User: A loop tryptophan stands out at this site on the archaeal UPF0235 protein D7H79_02875, the target of an antibody Fv.

Target: MTSNTMRPREVQMEPEWVRESEGDTFVEVDIQPGSKRSEILGFEPWRKRLKIAVRSPPVDGAANVEVIELMAEEIGIKKADVSIVTGQSRRWKTVKLRGDYVNTIRNFAED

Starting Fv: VH: QVQLVQSGAEVKKPGASVKVSCKAFGYIFTRYDIHWVRQAPGQGLEWVGWIYRKSGSTNYAQKFQGRVTMTRDTSISTAYMELSRLRSDDTAVYYCARDPFGPFNEVIWGQGTMVTVSS VL: DIQMTQSPSSVSASVGDRVTIACRASESIYDDLNWYQQRPGKAPQLLIYAADLLQSGVPSRFSGSGSGTDFTLTINSLQPEDFATYYCQQEYKPPSTFGGGTKLEIK

Here is the predicted structure of the unmutated complex.
């Protein structure tokens, strides 16, 4: 885990599950493991993240591959432009997309 | 700076209702959910319910269903919990808490409101 | 509902001791487990979230471990301010539920 992706408790910072920073998009996702297929399930209020179903356990590198492939396919961008920047071994992950796709990502969610 | 300030202690008789307020300071109220948790004297923590930041929809623990109503007034950054048909085992400190979000996992608790139900 | 079983219910220990507290969920909650510290007369304060991530400002002598159903809070080298009651909490699905608490008392 890198400390710089976990901002200190700075009172003036109000996080959002999808945001743009320096031309790139950051998406907070929550993994639903043990599903029959990979898919974007939408935003879930209790989870406060974009819910993504995967077949593999969330701590597994295979789950990360599923997330990258699914996001790239659903957005229509290259896999190389999708990366997991935090939470590689966790259910809660931060996904980075190279380019500004905030509105595209919001369209996946029912907000 | 970030804080939740709750209304003062209440003494009620069985059968009455109580409404506890929770005013938020130092953050954008509508960006976080509010949970209500209670603690009877000498006992553990018990989740009462939750109000979702966007729609104001609620979910309550089953034992409170039908007796609790959680509301909010976003114009004054205030959440409310009303508990009706009070009984002596509702005597507790009632806390509101701001739900954490993702990697910014700071929970902010109100100071608590003592509600005493005495016959 | 997901039941959280916490053990022991109390621990007597001395400053400098290492203490562990266990929490068991009735079904898998993955890593959606929080640990709280509560001092008498005060609101609970978050120590650890996501099973093992330390809340900012919490001393490094606190650590969490576990996933699935079995979780542990460890306090290395107890300090006077650590004598409090500790609760685990699952946030996997509503209703959120807490363990029964562990009171840590000075020996």
């Amino acid at each position: 885990m890198t400390s710089n992706t976990m901002r200190p408790r700075e009172v003036q910072m109000e996080p959002e599950w999808v945001r743009e920073s320096e031309g790139d998009t950051f998406v907070e996702v929550d993994i639903q493991p043990g599903s029959k297929r990979s898919e974007i399930l939408g935003f879930e209020p209790w989870r406060k993240r974009l819910k993504i179903a995967v077949r593999s356990p969330p701590v597994d590198g295979a789950a990360n591959v599923e997330v990258i492939e699914l996001m790239a396919e659903e957005i229509g961008i290259k896999k190389a432009d999708v990366s997991i920047v935090t939470g590689q071994s966790r259910r809660w992950k931060t996904v980075k997309l190279r380019g500004d796709y905030v509105n595209t990502i919001r369209n996946f969610a029912e907000d | 700076q970030v804080q939740l300030v709750q209304s003062g202690a209440e003494v009620k008789k069985p059968g009455a209702s109580v409404k506890v307020s929770c005013k938020a300071f130092g953050y954008i109220f509508t960006r976080y959910d509010i949970h209500w948790v209670r603690q009877a004297p000498g006992q553990g923590l018990e989740w009462v319910g939750w109000i979702y930041r966007k729609s104001g929809s609620t979910n309550y623990a089953q034992k409170f269903q039908g007796r609790v109503t959680m509301t909010r007034d976003t114009s004054i950054s205030t959440a409310y919990m009303e508990l009706s048909r009070l009984r002596s085992d509702d005597t507790a400190v009632y806390y509101c808490a701001r739900d954490p979000f993702g990697p910014f996992n700071e929970v902010i608790w109100g100071q608590g409101t003592m509600v005493t139900v005495s016959s | 509902d997901i039941q959280m079983t916490q053990s022991p219910s109390s621990v007597s220990a001395s400053v400098g001791d290492r203490v562990t507290i266990a929490c068991r969920a009735s079904e898998s909650i993955y890593d959606d487990l929080n640990w709280y510290q509560q001092r008498p007369g005060k609101a609970p304060q978050l120590l650890i979230y996501a099973a093992d991530l330390l809340q900012s400002g919490v001393p490094s002598r606190f650590s969490g471990s576990g996933s699935g159903t079995d979780f542990t809070l460890t306090i290395n080298s107890l300090q006077p301010e650590d004598f409090a009651t500790y609760y685990c909490q699952q946030e996997y699905k509503p209703p959120s539920t807490f363990g029964g608490g562990t009171k840590l008392e000075i020996k």

How do they meet?

Expert: That tryptophan, target W46, touches both antibody chains, while target R47, K48 and R90 pair with binder aspartates. All structures and effects on binding here are computed predictions, not measurements. Numbering is sequential along each chain, and residues without a chain label are the target's. Each step is made from and compared with the reference, the best design so far.

User: Heavy-chain F101 rests against P15, E16, W17 and K48. Light-chain D32 bonds to R47 and W92, and light-chain A50 makes a backbone hydrogen bond with R90. What happens to binding with heavy-chain F101Y and light-chain D32E/A50F?

Expert: It likely stays put, so the start remains the reference. The tyrosine keeps only K48, the phenylalanine adds W92, and the glutamate pairs with R47 and R49 but nears the like-charged D30. Gains and losses may cancel.

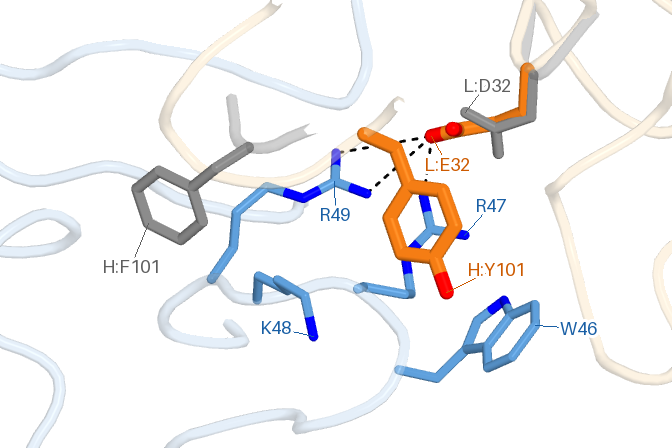
Heavy-chain F101Y and light-chain D32E near target R47, K48 and R49, with the old binder laid onto the new pose (old side chains gray, new orange, target blue). Throughout, dashed lines are the polar contacts of just the one model drawn; the text goes by what most predictions agree on, which may be fewer bonds.

User: Heavy-chain D99 forms a salt bridge with K48, and heavy-chain F104 lies against P15. What's heavy-chain D99K/F104P likely to do to binding?

Expert: Likely nothing. The new lysine only grazes K48 and the proline has no lasting contact, suggesting that neither original interaction is essential.

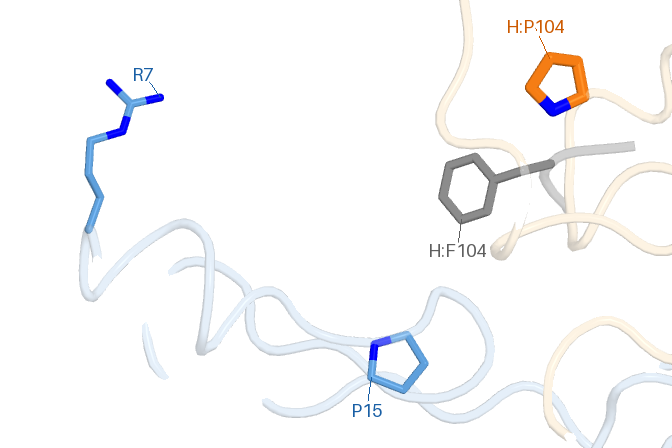
Heavy-chain F104P with target R7 and P15.

User: Does heavy-chain F101D/E106Q, replacing the ring against P15 through W17 and a glutamate without lasting contacts, make a weaker binder?

Expert: No, predicted binding is about unchanged. The aspartate only brushes P15, E16 and K48, but the Fv shifts and heavy-chain P103 reaches W92, perhaps compensating.

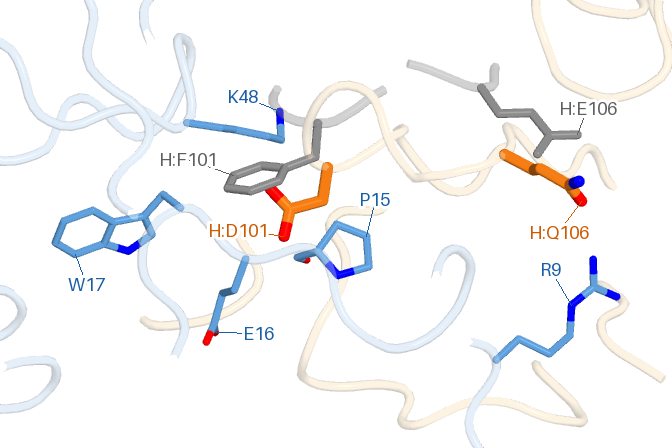
Heavy-chain F101D/E106Q with target P15, E16, W17 and K48.

User: Heavy-chain I28 has no stable partner, heavy-chain H35 touches W46, and light-chain A50 bonds to R90. What happens with heavy-chain I28M/H35Y and light-chain A50W?

Expert: Binding likely goes down, and no reliable pose emerges. Larger rings might crowd W46 or the area around R90, though phenylalanine is tolerated at light-chain 50.

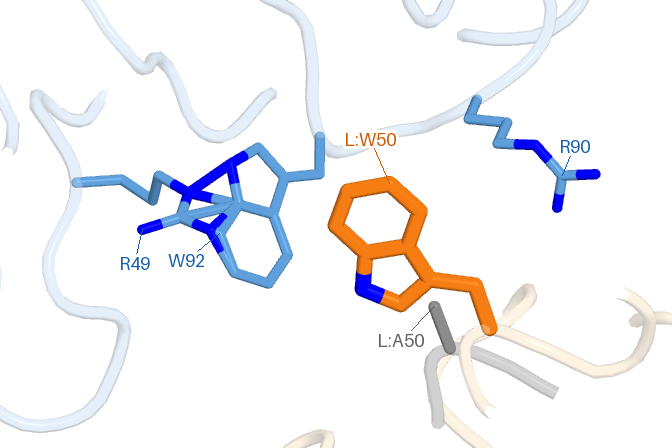
Light-chain A50W with target R49, R90 and W92.

User: Light-chain Y92 has a backbone hydrogen bond with R47, and light-chain P94 sits against W46. What's light-chain Y92R/P94E likely to do to binding?

Expert: Likely diminish it. The new contacts are uncertain, but arginine could repel R47, and glutamate would replace a nonpolar surface beside W46 with a charge.

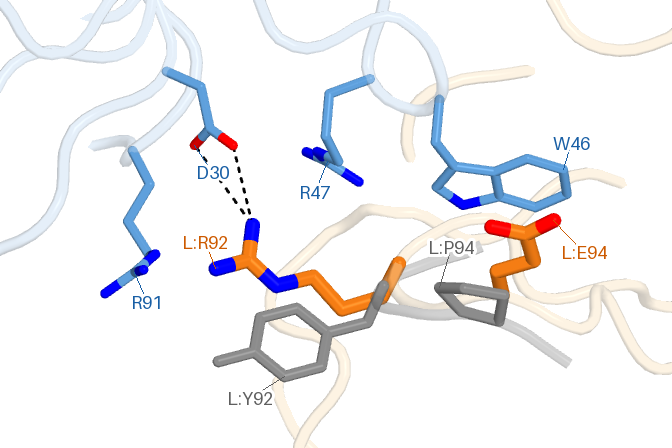
Light-chain Y92R/P94E with target W46, R47 and R91.

User: Heavy-chain D99 pairs with K48, heavy-chain P103 touches E28, and light-chain K93 brushes W46. Does heavy-chain D99N/P103A with light-chain K93F weaken binding?

Expert: Yes, it is predicted to be weaker, with no dependable pose to explain why. Lysine is tolerated at heavy-chain 99, so losing that negative charge is probably not the whole cause.

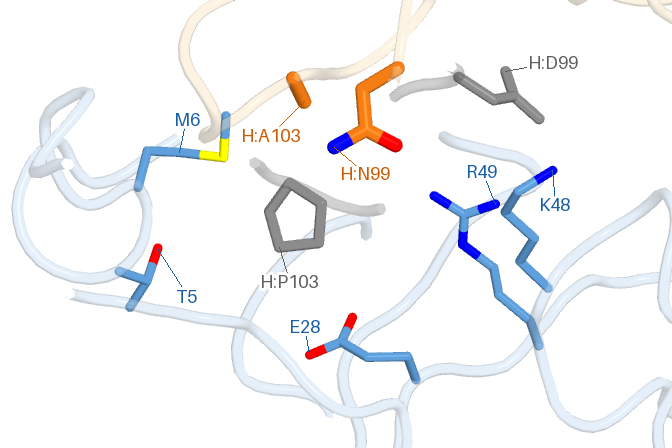
Heavy-chain D99N/P103A with target E28, K48 and R49, the variant laid onto the earlier design's pose.

User: Heavy-chain R53 grazes E16, W17 and F43, heavy-chain F101 covers P15 through W17, heavy-chain G102 skims R49, and light-chain P94 meets W46. What happens with heavy-chain R53I/F101E/G102W and light-chain P94L?

Expert: Binding likely goes down. The Fv cannot be placed reliably and the cause is unclear, although this step again removes the proline beside W46.

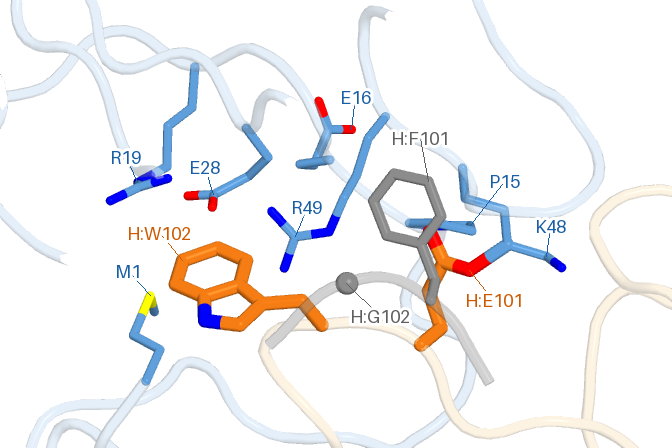
Heavy-chain F101E/G102W with target P15, E16, E28, K48 and R49.

User: Heavy-chain D33 forms a salt bridge with K48, light-chain Q55 has no regular partner, and light-chain P94 touches W46. What's heavy-chain D33N with light-chain Q55E/P94F likely to do to binding?

Expert: Likely diminish it. The geometry is unresolved, but asparagine cannot offer K48 a countercharge, and phenylalanine may fit beside W46 less well than the compact proline.

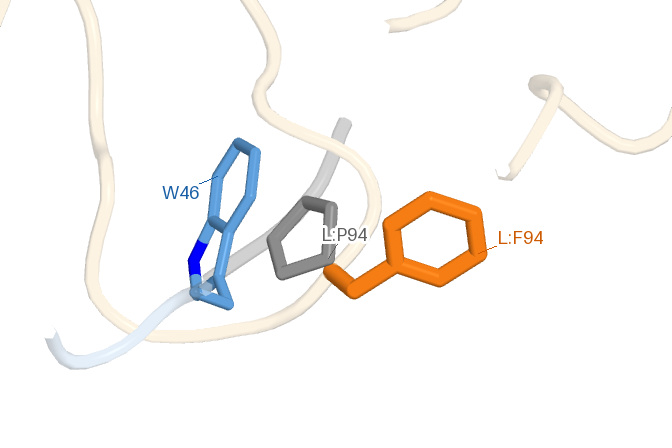
Light-chain P94F with target W46.

User: Heavy-chain G102 skims R49, light-chain D31 pairs with R90, and light-chain Y92 bonds to R47. Does heavy-chain G102Y with light-chain D31E/Y92L make a weaker binder?

Expert: No, a stronger one by prediction, and it becomes the reference. In a shifted pose, the tyrosine rests on E28, the glutamate lies along R90 and hydrogen-bonds to the backbone of R91, and the leucine makes only glancing contacts. The added reach of the first two may help, though no change is isolated.

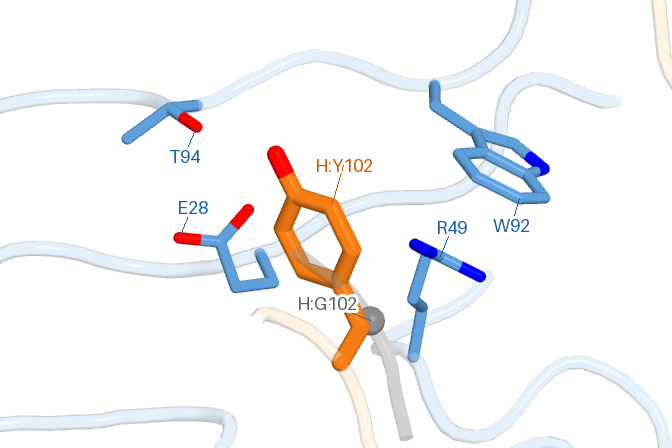
Heavy-chain G102Y with target E28, R49 and W92.

User: Heavy-chain Y102 now meets E28, heavy-chain F104 touches P15, and light-chain K93 grazes W46. What happens with heavy-chain Y102G/F104E and light-chain K93I?

Expert: Binding likely goes down, and the pose is uncertain. Returning to glycine removes the ring against E28 and may loosen CDR-H3, but the other changes could contribute.

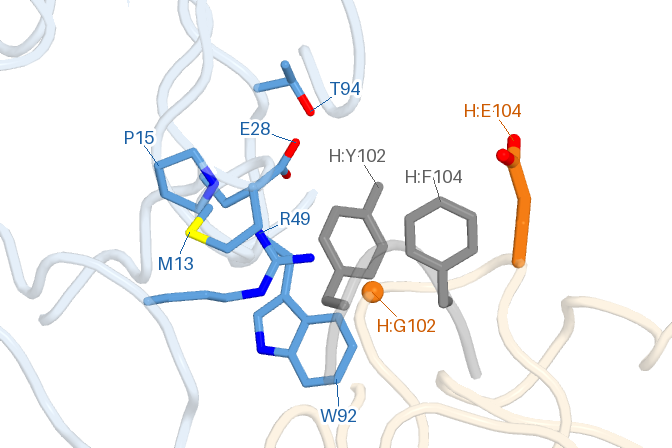
Heavy-chain Y102G/F104E with target P15, E28 and W92.

User: Heavy-chain W50 covers P45 and W46, heavy-chain F104 meets P15, and light-chain P94 flanks W46. What's heavy-chain W50I/F104L with light-chain P94V likely to do to binding?

Expert: Likely diminish it greatly. No trustworthy structure results, but two neighbors of W46 become short, branched residues, which might spoil its pocket.

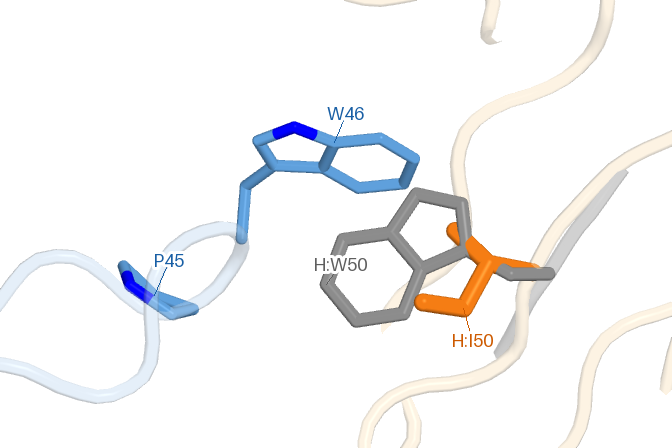
Heavy-chain W50I with target P45 and W46.

User: Heavy-chain F104 lies on P15, light-chain L53 brushes R90, and light-chain E91 has backbone hydrogen bonds with W46 and R47. Does heavy-chain F104N with light-chain L53I/E91N weaken binding?

Expert: No, it is expected to be about the same, and the reference stands. The first two positions lose touch with the target, while light-chain N91 keeps both bonds, plausibly because they depend little on its side chain.

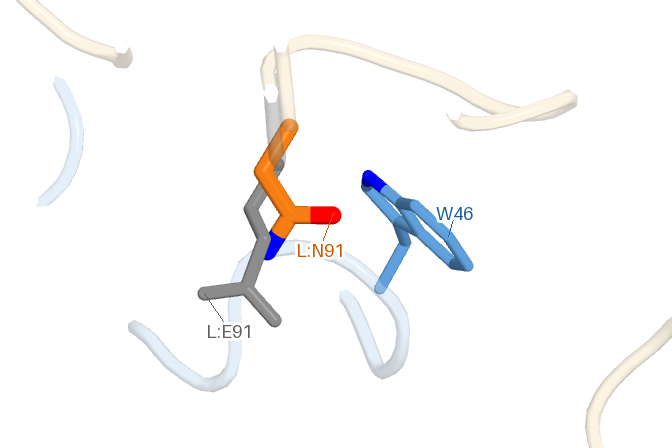
Light-chain E91N with target W46.

User: Heavy-chain P100 skims K48, and light-chain D52 forms a salt bridge with R90. What happens with heavy-chain P100R and light-chain D52W?

Expert: Binding likely falls sharply, leaving no credible pose. Both changes could clash with this basic surface, since one brings a positive charge toward K48 and the other deprives R90 of an acidic partner.

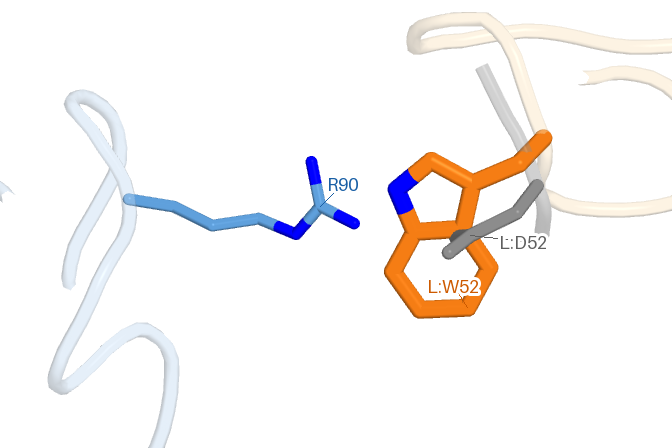
Light-chain D52W with target R90.

User: Heavy-chain R31, in CDR-H1, touches E14, while heavy-chain P100 just reaches K48. What's heavy-chain R31W/P100T likely to do to binding?

Expert: Likely enhance it, and both changes carry into the new reference. The tryptophan spreads over Q12, M13, E14 and P15, while the threonine only brushes P15 and K48. Heavy-chain Y32 regains P15, though heavy-chain Y102 leaves E28. A broad ring covering this target loop is a plausible cause, but removing the proline may also let CDR-H3 settle differently.

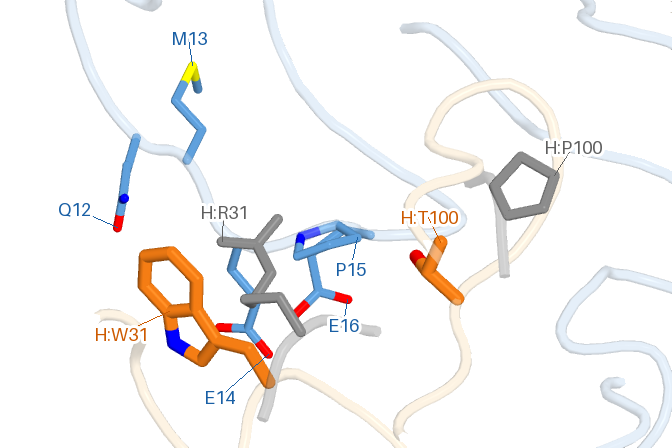
Heavy-chain R31W/P100T with target Q12, M13, E14 and P15.

User: Heavy-chain D33 pairs with K48, heavy-chain Y52 rests on F43 and P45, and heavy-chain F101 meets P15, E16 and K48. Does heavy-chain D33L/Y52F/F101Y make a weaker binder?

Expert: Yes, far weaker in the prediction, and its contacts cannot be assigned. Tyrosine at heavy-chain 101 is tolerated in an earlier step, so suspicion falls on a nonpolar leucine beside charged K48, or on the hydroxyl lost from heavy-chain 52.

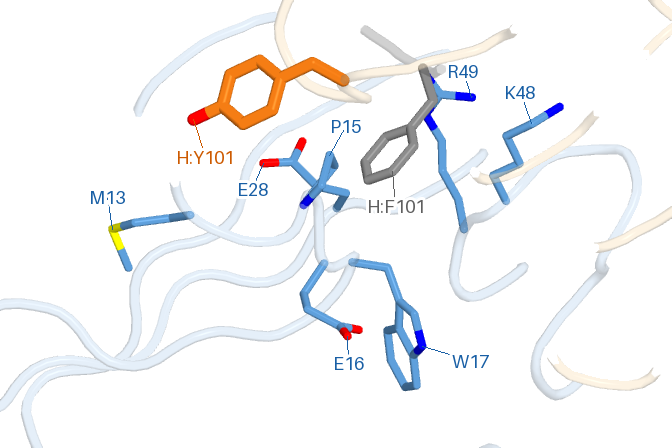
Heavy-chain F101Y with target P15, E16 and K48, the variant laid onto the earlier design's pose.

User: Heavy-chain W31 spans Q12 through P15, light-chain L92 has a backbone bond with W46, and light-chain K93 grazes it. What happens with heavy-chain W31Y and light-chain L92Y/K93D?

Expert: Binding likely goes down. The smaller heavy-chain ring misses Q12, although light-chain Y92 adds contact with R47 and R91. Light-chain D93 pairs with R47, while light-chain D32 switches from R47 to R91. Reduced loop coverage and rearranged salt bridges may outweigh the additions.

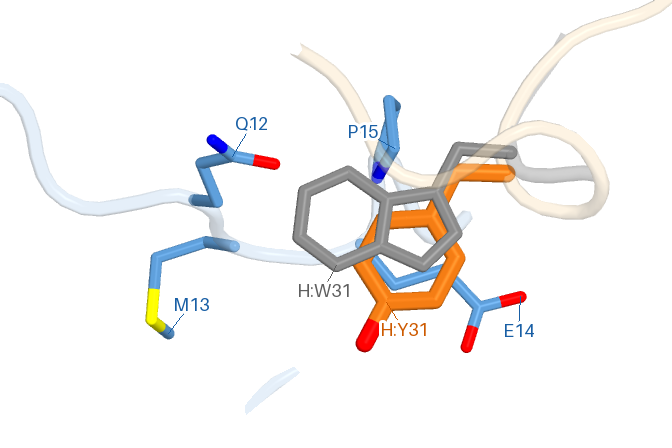
Heavy-chain W31Y with target Q12, M13, E14 and P15.

User: Heavy-chain I28 has no lasting contact, and light-chain K93 sits at the edge of W46. What's heavy-chain I28T with light-chain K93R likely to do to binding?

Expert: Likely nothing, so neither is kept. Both side chains remain peripheral and arginine preserves the charge, which probably explains the tolerance.

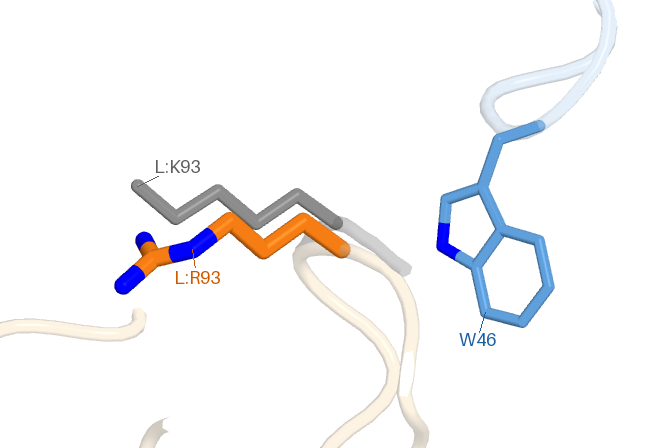
Light-chain K93R with target W46.

User: Heavy-chain W50 covers P45 and W46, and heavy-chain F104 touches P15 and R19. Light-chain L53 meets R90, and light-chain S96 meets W46. Does heavy-chain W50M/F104N with light-chain L53I/S96A weaken binding?

Expert: No, it is predicted to strengthen, and this becomes the reference. The methionine and alanine both sit against W46, the asparagine has no stable partner, and the isoleucine skims R90. Heavy-chain T100 gains a backbone hydrogen bond with K48 and heavy-chain Y102 bonds to R19, while heavy-chain D33 loses its salt bridge. The asparagine and isoleucine also appear in an earlier neutral step, which hints that the benefit arises around W46. Flexible methionine and small, nonpolar alanine may fit its ring more snugly.

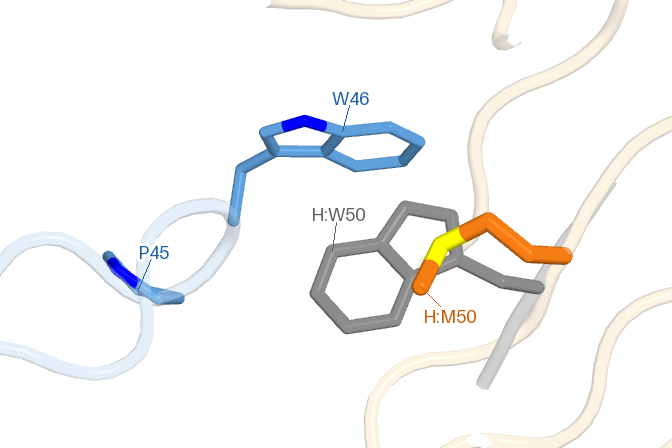
Heavy-chain W50M with target P45 and W46.

User: Which design comes out best overall?

Expert: This last reference, carrying heavy-chain R31W/W50M/P100T/G102Y/F104N and light-chain D31E/L53I/Y92L/S96A. Its predicted binding is far better than the start's, with moderate confidence in the modelled interface.

Final Fv: VH: QVQLVQSGAEVKKPGASVKVSCKAFGYIFTWYDIHWVRQAPGQGLEWVGMIYRKSGSTNYAQKFQGRVTMTRDTSISTAYMELSRLRSDDTAVYYCARDTFYPNNEVIWGQGTMVTVSS VL: DIQMTQSPSSVSASVGDRVTIACRASESIYEDLNWYQQRPGKAPQLLIYAADILQSGVPSRFSGSGSGTDFTLTINSLQPEDFATYYCQQELKPPATFGGGTKLEIK

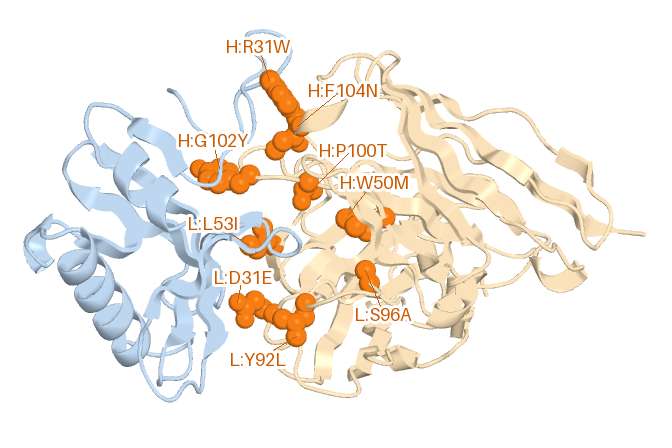
The whole final complex, target pale blue and binder pale orange, with side chains that differ from the start as orange spheres.

User: What does this target want from a binder?

Expert: The predictions favor a close-fitting, largely nonpolar pocket for W46, built from heavy-chain H35, W47, M50 and Y52 and light-chain P94 and A96. Light-chain 91 and 92 add backbone hydrogen bonds with target W46 and R47.

They also favor acidic partners for the basic residues: light-chain D32 for R47, light-chain D52 for R90, and light-chain E31 along R90 and R91. Heavy-chain D99 pairs with K48, though it appears replaceable in the starting design. Aromatic side chains cover the rest, with heavy-chain W31 across Q12 through P15, heavy-chain Y102 against R19 and E28, and light-chain Y30 on P33, P58 and R91. Heavy-chain 104 needs no ring.

Every step that replaces light-chain P94 or heavy-chain D33 lowers predicted binding. So do steps that put tyrosine at heavy-chain 35, arginine at heavy-chain 100 or light-chain 92, or tryptophan at light-chain 52. Each of these changes comes with others, so they are risks to avoid rather than established causes.